# Designing a nanobody against pyruvate kinase

The target is pyruvate kinase from Bacillota, possibly a single domain of it: MKKGIIDRFEGDIAVVEFEDKTHEDIPNEKLPPGVQEGDVLIIEKDSIKLDKKETKRLRDEIESLMDELFK

The starting nanobody, numbered sequentially along its chain: EVQLLESGGGEVQPGGSLRLSCAASGFTHSTSLMSWYRQAPGKQREWVSVITQFGTIKYAESVKGRFTISRDNAKNTLYLQMSSLRAEDTAVYYCAKLDIYSPEDIPTYWGQGTLVTVKP

Backbone model:
């Protein structure tokens, strides 16, 4: 089990960044429907799932930091 | 390698409109903010607007209601729609990417800038 963040989309693929700063191109067809940039994925051998809890936690953290940096 | 290239600057009359674009490439850090800054002659660079990767937006008070930040994820492009332009909006406008490693480690990458001149 491995976690990554969708960095961007390029055509039919999503570029996903992992904690070790490596990245992997994942075909959009293998992704859960409705995923967006910044969504956290749980990547296993036979499935890729959206980690909704970690995605929300990261979003809240980034928005709090944005409010601190841009007053 | 992150590369940012602004375009769309020019001369306009007061009350006019311009749309700035920032073409971005080489994003290697997925936790980041995209922002527009500006620097008028003889003044410090100041933030104008910022957007999170989730689409949450903030504006500086001086531009609220007049400027709109947006992005096109498919084209990896950031936009700034400027309306009701005033002489004080004259500045070089910069696109910036703020990579967030920690609250204390936020390297910022800048484009070369595009000049906006609002002539009286």
């Amino acid at each position: 089990m491995k976690k990554g963040i969708i960095d961007r989309f390029e055509g039919d693929i999503a570029v996903v960044e992992f904690e070790d700063k490596t990245h992997e191109d994942i075909p959009n067809e293998k992704l859960p429907p409705g995923v967006q940039e910044g969504d956290v994925l749980i990547i296993e051998k036979d499935s890729i799932k959206l980690d909704k809890k970690e995605t929300k936690r990261l979003r809240d953290e980034i928005e709090s930091l944005m409010d601190e940096l841009f007053k | 390698e992150v590369q940012l290239l602004e375009s769309g600057g020019g001369e306009v009359q007061p009350g006019g409109s311009l749309r700035l674009s920032c073409a971005a490439s080489g994003f290697t850090h997925s936790t980041s903010l995209m922002s527009w800054y500006r620097q008028a002659p003889g003044k410090q660079r100041e933030w104008v607007s910022v957007i999170t990767q989730f689409g949450t937006i903030k504006y500086a008070e001086s531009v609220k209601g007049r400027f709109t930040i947006s992005r096109d994820n498919a084209k990896n492009t950031l936009y700034l729609q400027m309306s009701s332009l005033r002489a004080e909006d004259t500045a070089v406008y910069y696109c910036a990417k703020l990579d967030i490693y920690s609250p204390e480690d936020i390297p910022t990458y800048w484009g070369q800038g595009t000049l906006v001149t609002v002539k009286p």

All structures and binding effects here are predicted from computer models of the interface, not measured.

## Mutant 1: Q53L

Binder Q53, in CDR2, rests against target G38. Here a change to leucine is examined, and predicted binding is diminished by it.

L53 still meets G38, but binder S30 stops packing against target I5 and E17, and binder R71 loses its salt bridge to target E37. The branched side chain may shift the binder on its site. The starting design remains the incumbent, the best so far.

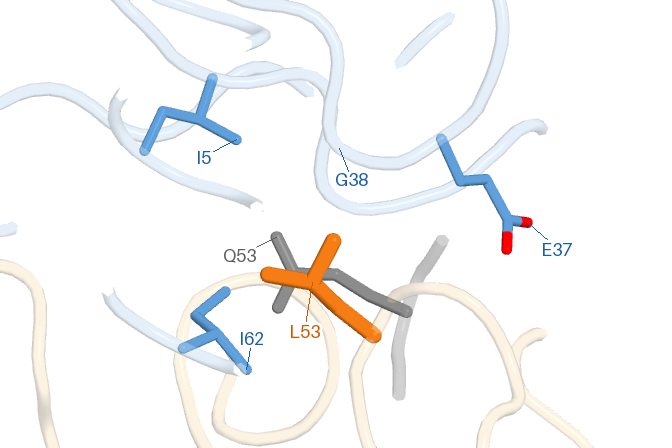
Q53L near target I5, E37, G38 and I62, with the old side chain gray, the new one orange and target residues blue. Throughout, dashed lines are the polar contacts of just the one model drawn; only those that persist from model to model count as bonds in the text.

## Mutant 2: Q53M

The same glutamine, beside target G38, becomes methionine. Q53M seems to leave predicted affinity about intact, and the incumbent stays.

M53 keeps the G38 contact. Methionine is nonpolar like leucine but unbranched near the backbone like glutamine, so shape probably matters more here than polarity.

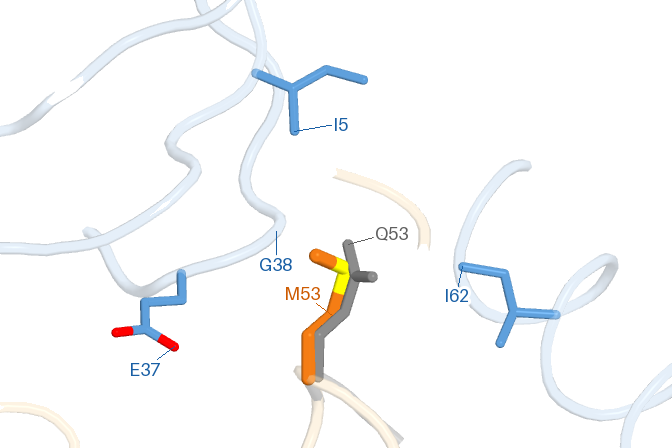
Q53M with target I5, E37, G38 and I62.

## Mutant 3: L33G and V50T

Binder L33 in CDR1 and V50 in CDR2 both lie against target M66 and F70. In the prediction, L33G and V50T together make the nanobody bind far worse.

The model finds no reliable placement for this mutant. Both changes remove hydrophobic surface facing nonpolar target residues, a plausible cause, although their shares cannot be separated.

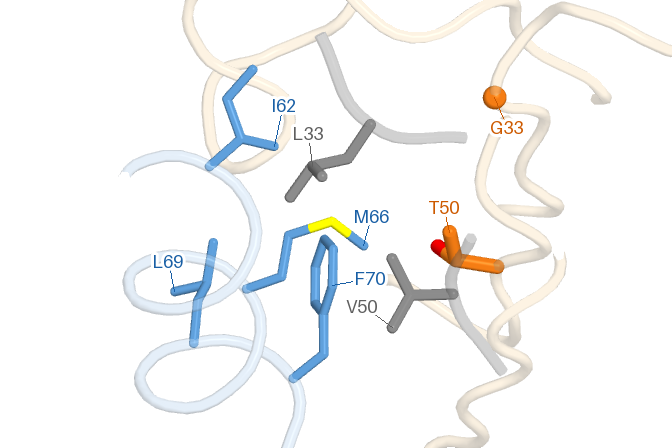
L33G and V50T with target I62, M66, L69 and F70.

## Mutant 4: T31N and Y101L

Binder T31 in CDR1 touches target I62, and Y101 in CDR3 touches target K21. If T31N and Y101L are introduced, binding is expected to improve. Both enter the incumbent.

N31 only grazes target I5, L58 and I62, and L101 has no lasting partner. The gains lie elsewhere: binder W47 reaches target K71, Q53 reaches target I62, and F54 reaches target L58. The pair may let the binder settle better along the target helix, but neither change can be credited alone.

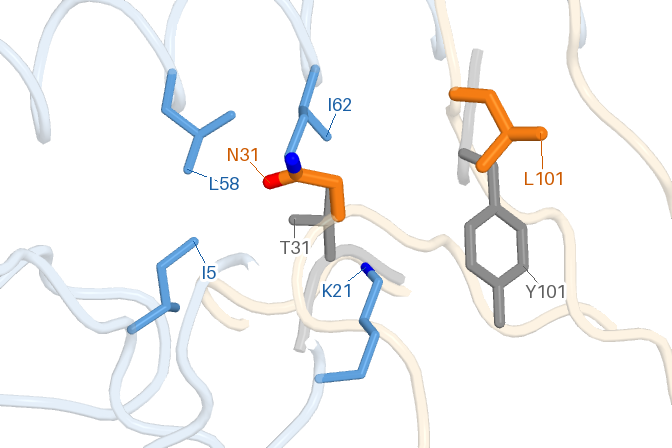
T31N and Y101L with target I5, K21, L58 and I62.

## Mutant 5: Q53L

In the new incumbent, binder Q53 contacts target G38 and I62. From what the model says, Q53L likely diminishes binding greatly.

No dependable binding arrangement emerges. As before, leucine's branched shape may fit poorly beside target G38.

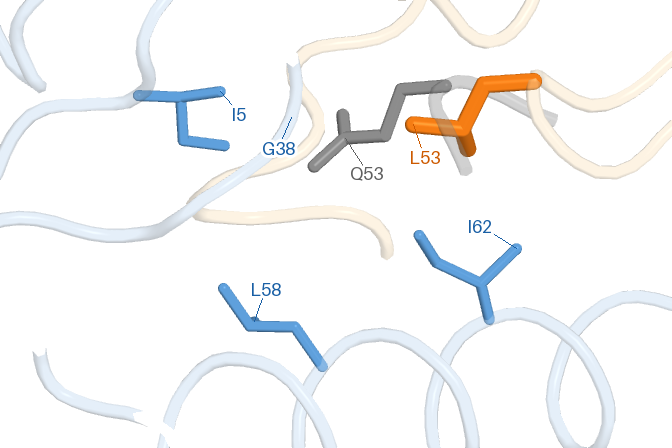
Q53L with target I5, G38, L58 and I62.

## Mutant 6: H29Y and F54S

Binder H29 in CDR1 has no stable contact, whereas F54 in CDR2 lies against target G38, L58 and R59. Here H29Y and F54S are examined together, and modelled binding is greatly diminished.

The binder docks differently, with Y29 still unengaged and S54 hydrogen-bonded to target E63. Loss of the phenyl ring is a plausible cause, though this pair does not isolate it.

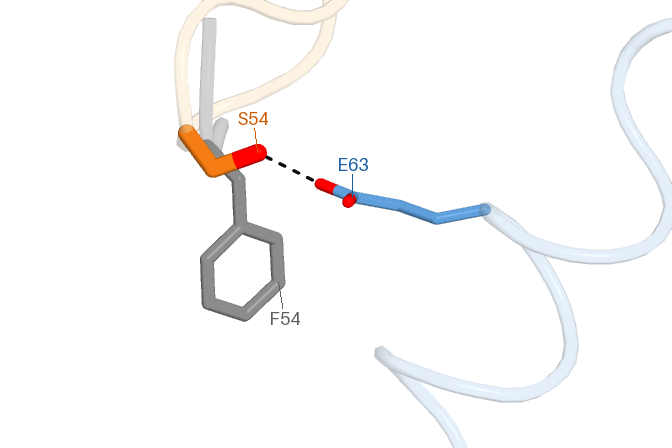
F54S with target E63, the old binder laid onto the new pose.

## Mutant 7: F54G

Now binder F54 alone becomes glycine, removing the side chain beside target G38, L58 and R59. F54G seems to diminish predicted affinity sharply.

G54 hardly reaches R59. Farther away, binder Y37 loses target F70, and W47 loses both its packing and its hydrogen bond with target K71. The ring probably fills the space next to the target's glycine and steadies the wider interface.

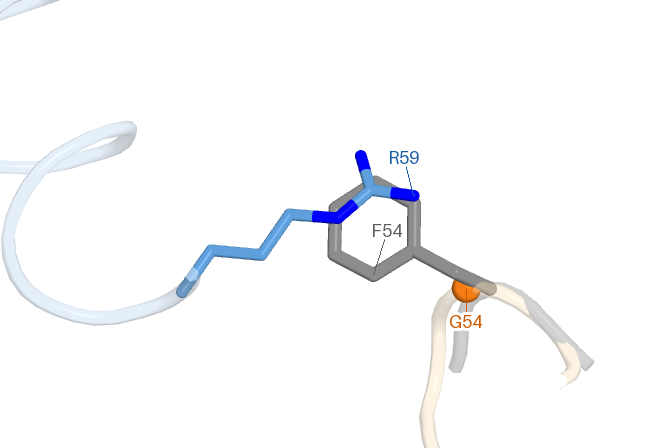
F54G with target R59, the old binder laid onto the new pose.

## Mutant 8: T56H and K58I

In CDR2, binder T56 hydrogen-bonds to target E63 and packs against E63 and M66. Binder K58 forms a salt bridge with target D67, touches target F70 and hydrogen-bonds to its backbone. T56H and K58I make the nanobody bind far worse, according to the computation.

The complex cannot be placed with confidence. Isoleucine can make neither of lysine's polar bonds, and histidine is bulkier than threonine, so either may spoil the match to this acidic stretch.

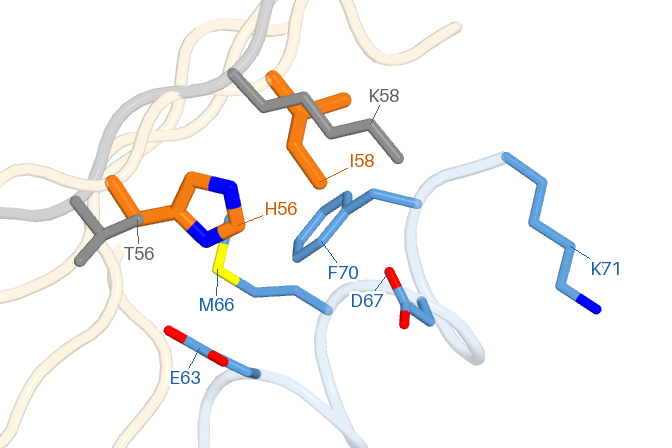
T56H and K58I with target E63, M66, D67, F70 and K71.

## Mutant 9: S35N

Binder S35, at the end of CDR1, sits against target F70. If S35N is introduced, binding is predicted to weaken.

N35 still touches F70, but binder Y37 no longer does, and W47 lets go of target K71. The larger amide may crowd the space that holds the end of the target chain.

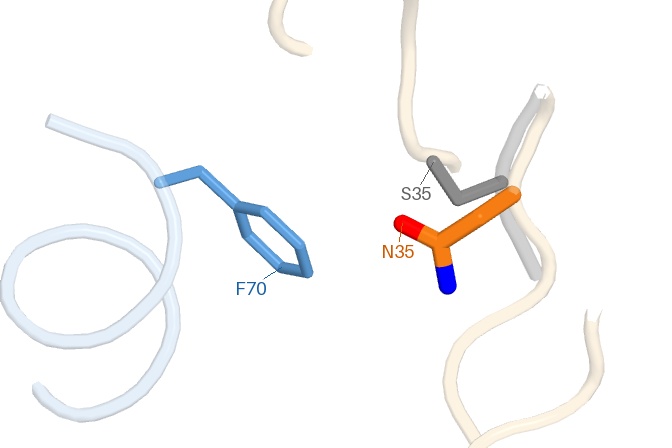
S35N with target F70.

## Mutant 10: T52I

Binder T52 in CDR2 contacts I62 and M66 on the target helix. From what the model says, T52I likely diminishes binding by a large margin.

I52 keeps both partners, yet binder Y37 and W47 lose target F70 and K71, respectively. Extra bulk or the missing hydroxyl may alter how CDR2 sits. Hydrophobic neighbours do not always call for a more hydrophobic residue.

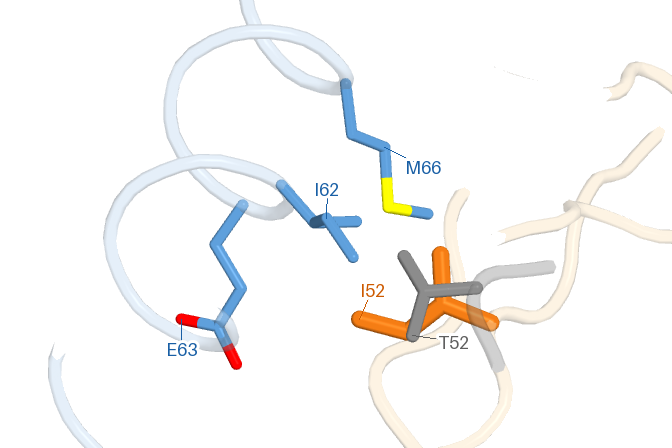
T52I with target I62, E63 and M66.

## Mutant 11: P103E

Binder P103 in CDR3 just brushes target E61 and L65. Here P103E is examined, and computed binding is essentially unaffected, so the change is not kept.

E103 only skims L65, while contacts elsewhere are both gained and lost. This peripheral position probably contributes little.

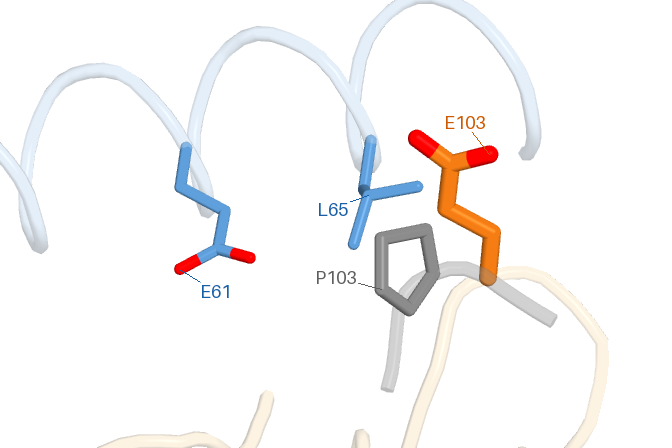
P103E with target E61 and L65.

## Mutant 12: H29S

Binder H29 in CDR1 has no consistent target partner. H29S seems to enhance predicted affinity, and it joins T31N and Y101L in the incumbent.

S29 touches target E17 and K21 only lightly. Its neighbour S30, however, regains packing against target D7 and E17, and binder L33 reaches target I62, while Q53 loosens its contacts. A small residue at 29 may let CDR1 approach the target strands more closely.

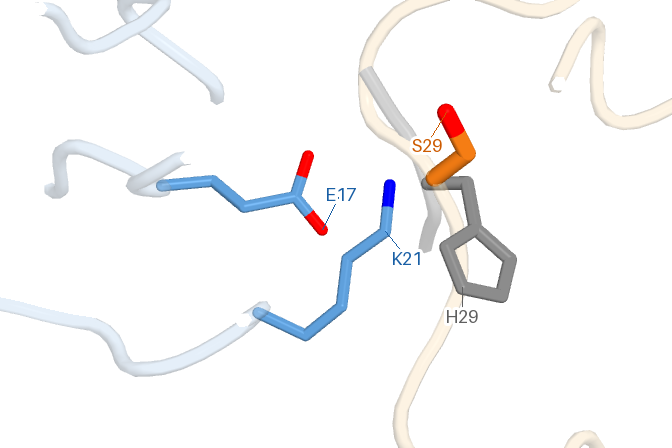
H29S with target E17 and K21.

## Mutant 13: F27W and L98P

Binder F27 in CDR1 rests on target H23, and L98 in CDR3 on target F70. F27W and L98P are predicted to make the nanobody bind far worse.

W27 spreads across target D7, R8, V15 and H23, but P98 holds no lasting contact, and binder S30 loses its hydrogen bonds to target E17. Tryptophan may displace CDR1, or proline may distort CDR3 and uncover target F70. A broader contact at one residue does not ensure a better interface.

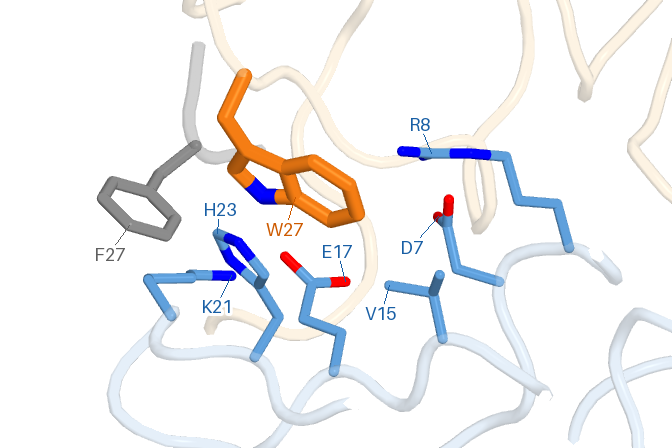
F27W with target D7, R8, V15, E17, K21 and H23, the old binder laid onto the new pose.

## Mutant 14: Q53L

Binder Q53 now makes only glancing contact with target E37, G38 and I62. If Q53L is introduced into this incumbent, binding is expected to weaken severely.

The model again settles on no trustworthy arrangement. Glutamine's faint contacts do not explain so large a loss, which suggests that accommodating leucine is the difficulty.

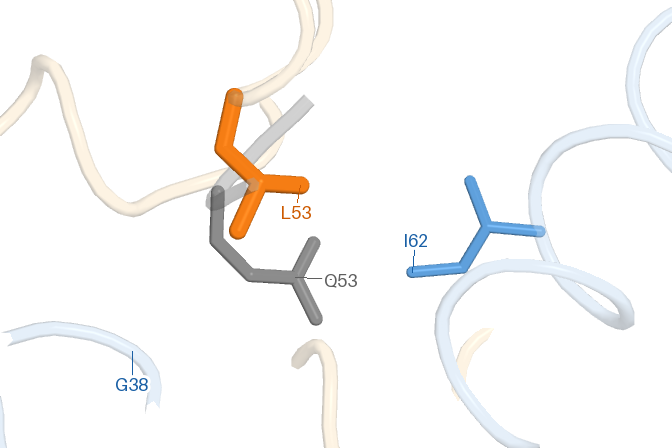
Q53L with target G38 and I62.

## Mutant 15: L33Y

Binder L33 nestles against target I62 and M66. From what the model says, L33Y likely diminishes binding greatly.

No convincing complex forms in the prediction. Tyrosine's rigid ring and hydroxyl probably suit this nonpolar space less well than leucine does.

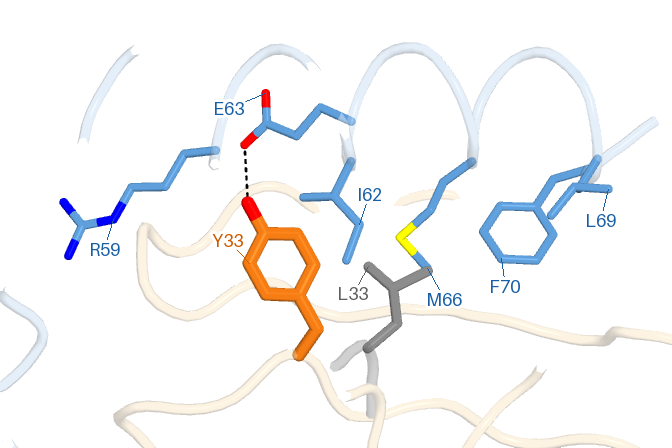
L33Y with target R59, I62, E63, M66, L69 and F70.

## Mutant 16: T52N

Binder T52 still lies against target I62 and M66. Here T52N is examined, and predicted binding is enhanced by it. The incumbent takes up this change.

N52 keeps the same partners, and binder Q53 returns to target G38. Given the isoleucine result, a compact polar residue may best support this loop's shape. No new hydrogen bond to the target accounts for the gain.

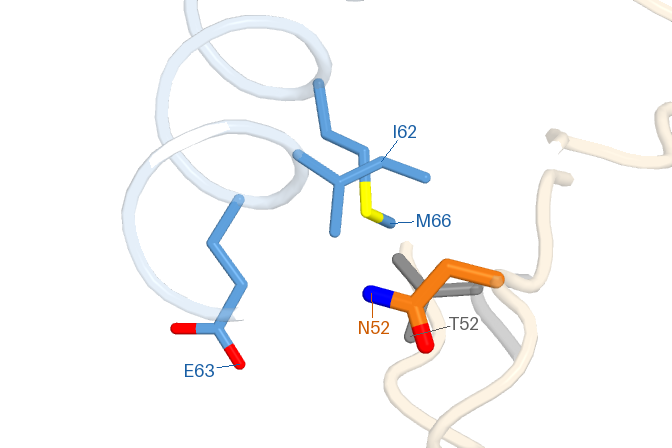
T52N with target I62, E63 and M66.

## Mutant 17: S29W

Binder S29 lightly touches target E17 and K21. S29W seems to diminish modelled affinity.

W29 lies against target D7 and R8 and bonds to D7 through its backbone, while binder T28 engages target E17. However, binder S30 loses its D7 packing and its backbone bond to E17, and L33 leaves target I62. The large ring appears to shift CDR1, undoing contacts gained with serine.

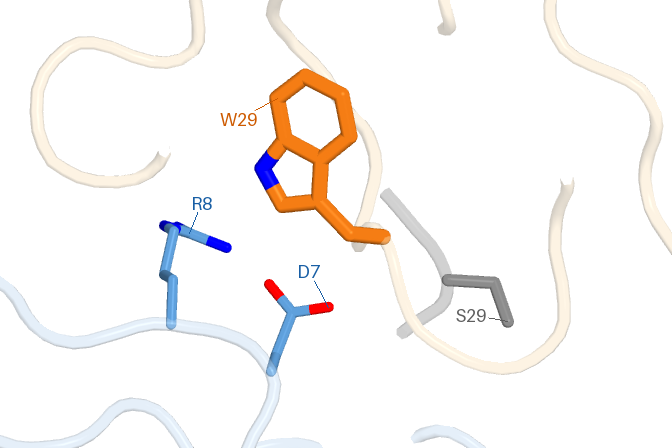
S29W with target D7 and R8, the old binder laid onto the new pose.

## Mutant 18: K58W

Binder K58 touches target M66, pairs with target D67 and hydrogen-bonds to the backbone of target F70. In the model, K58W makes the nanobody bind far worse.

The binder adopts another orientation, with W58 against M66 and F70 and hydrogen-bonded to D67. A bulky neutral ring apparently cannot replace lysine's charge and flexible reach.

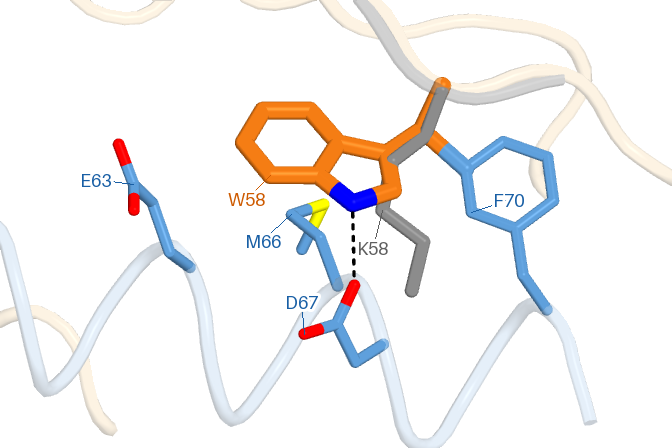
K58W with target E63, M66, D67 and F70, the old binder laid onto the new pose.

## Mutant 19: N31F and V50I

Binder N31 grazes target L58 and I62, while V50 contacts target M66 and F70. From what the model says, N31F and V50I together likely diminish binding greatly.

F31 meets target I5 and L58, and I50 keeps valine's partners. Yet binder S30 loses packing with target D7, S35 loses target F70, and W47 loses its bond to the backbone of target K71. Either enlargement may overfill the interface.

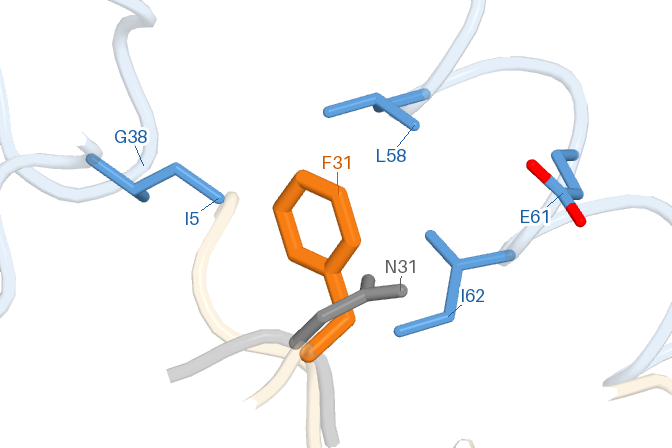
N31F with target I5, G38, L58, E61 and I62.

## The final design

The best design is mutant 16, carrying H29S, T31N, T52N and Y101L. It is predicted to bind far better than the start, with a confidently modelled interface.

Its sequence: EVQLLESGGGEVQPGGSLRLSCAASGFTSSNSLMSWYRQAPGKQREWVSVINQFGTIKYAESVKGRFTISRDNAKNTLYLQMSSLRAEDTAVYYCAKLDILSPEDIPTYWGQGTLVTVKP

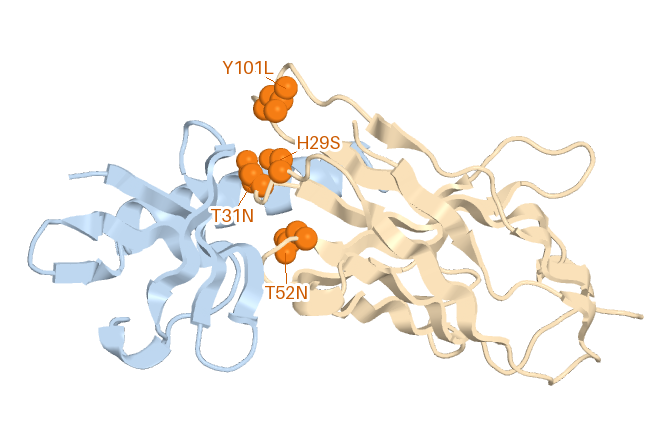
The whole final complex, with the target pale blue, the binder pale orange and side chains that differ from the start as orange spheres.

## What this target wants from a binder

The predictions favor a closely fitted, largely nonpolar surface over target I62, L65, M66 and F70. Binder L33 and V50 cover the helix along with I100 and I106, while S35, Y37, W47, V50 and L98 surround target F70. Position 54 favors keeping its phenyl ring, which lies between target G38 and the helix.

Around this core, the models favor specific polar partners: binder S30 for target D7 and E17, T56 for target E63, and a positive K58 for target D67. They prefer a small serine at binder position 29, a polar asparagine at 52, and a flexible glutamine at 53, where methionine is tolerated in the starting design. N31 and L101 are supported only as a pair.

The predictions argue against leucine at 53, isoleucine at 52, removing the ring at 54, replacing the lysine at 58 with a hydrophobic residue, and adding bulk at 29, 33 or 35. The favored changes add little contact of their own and seem instead to help other binder residues sit well.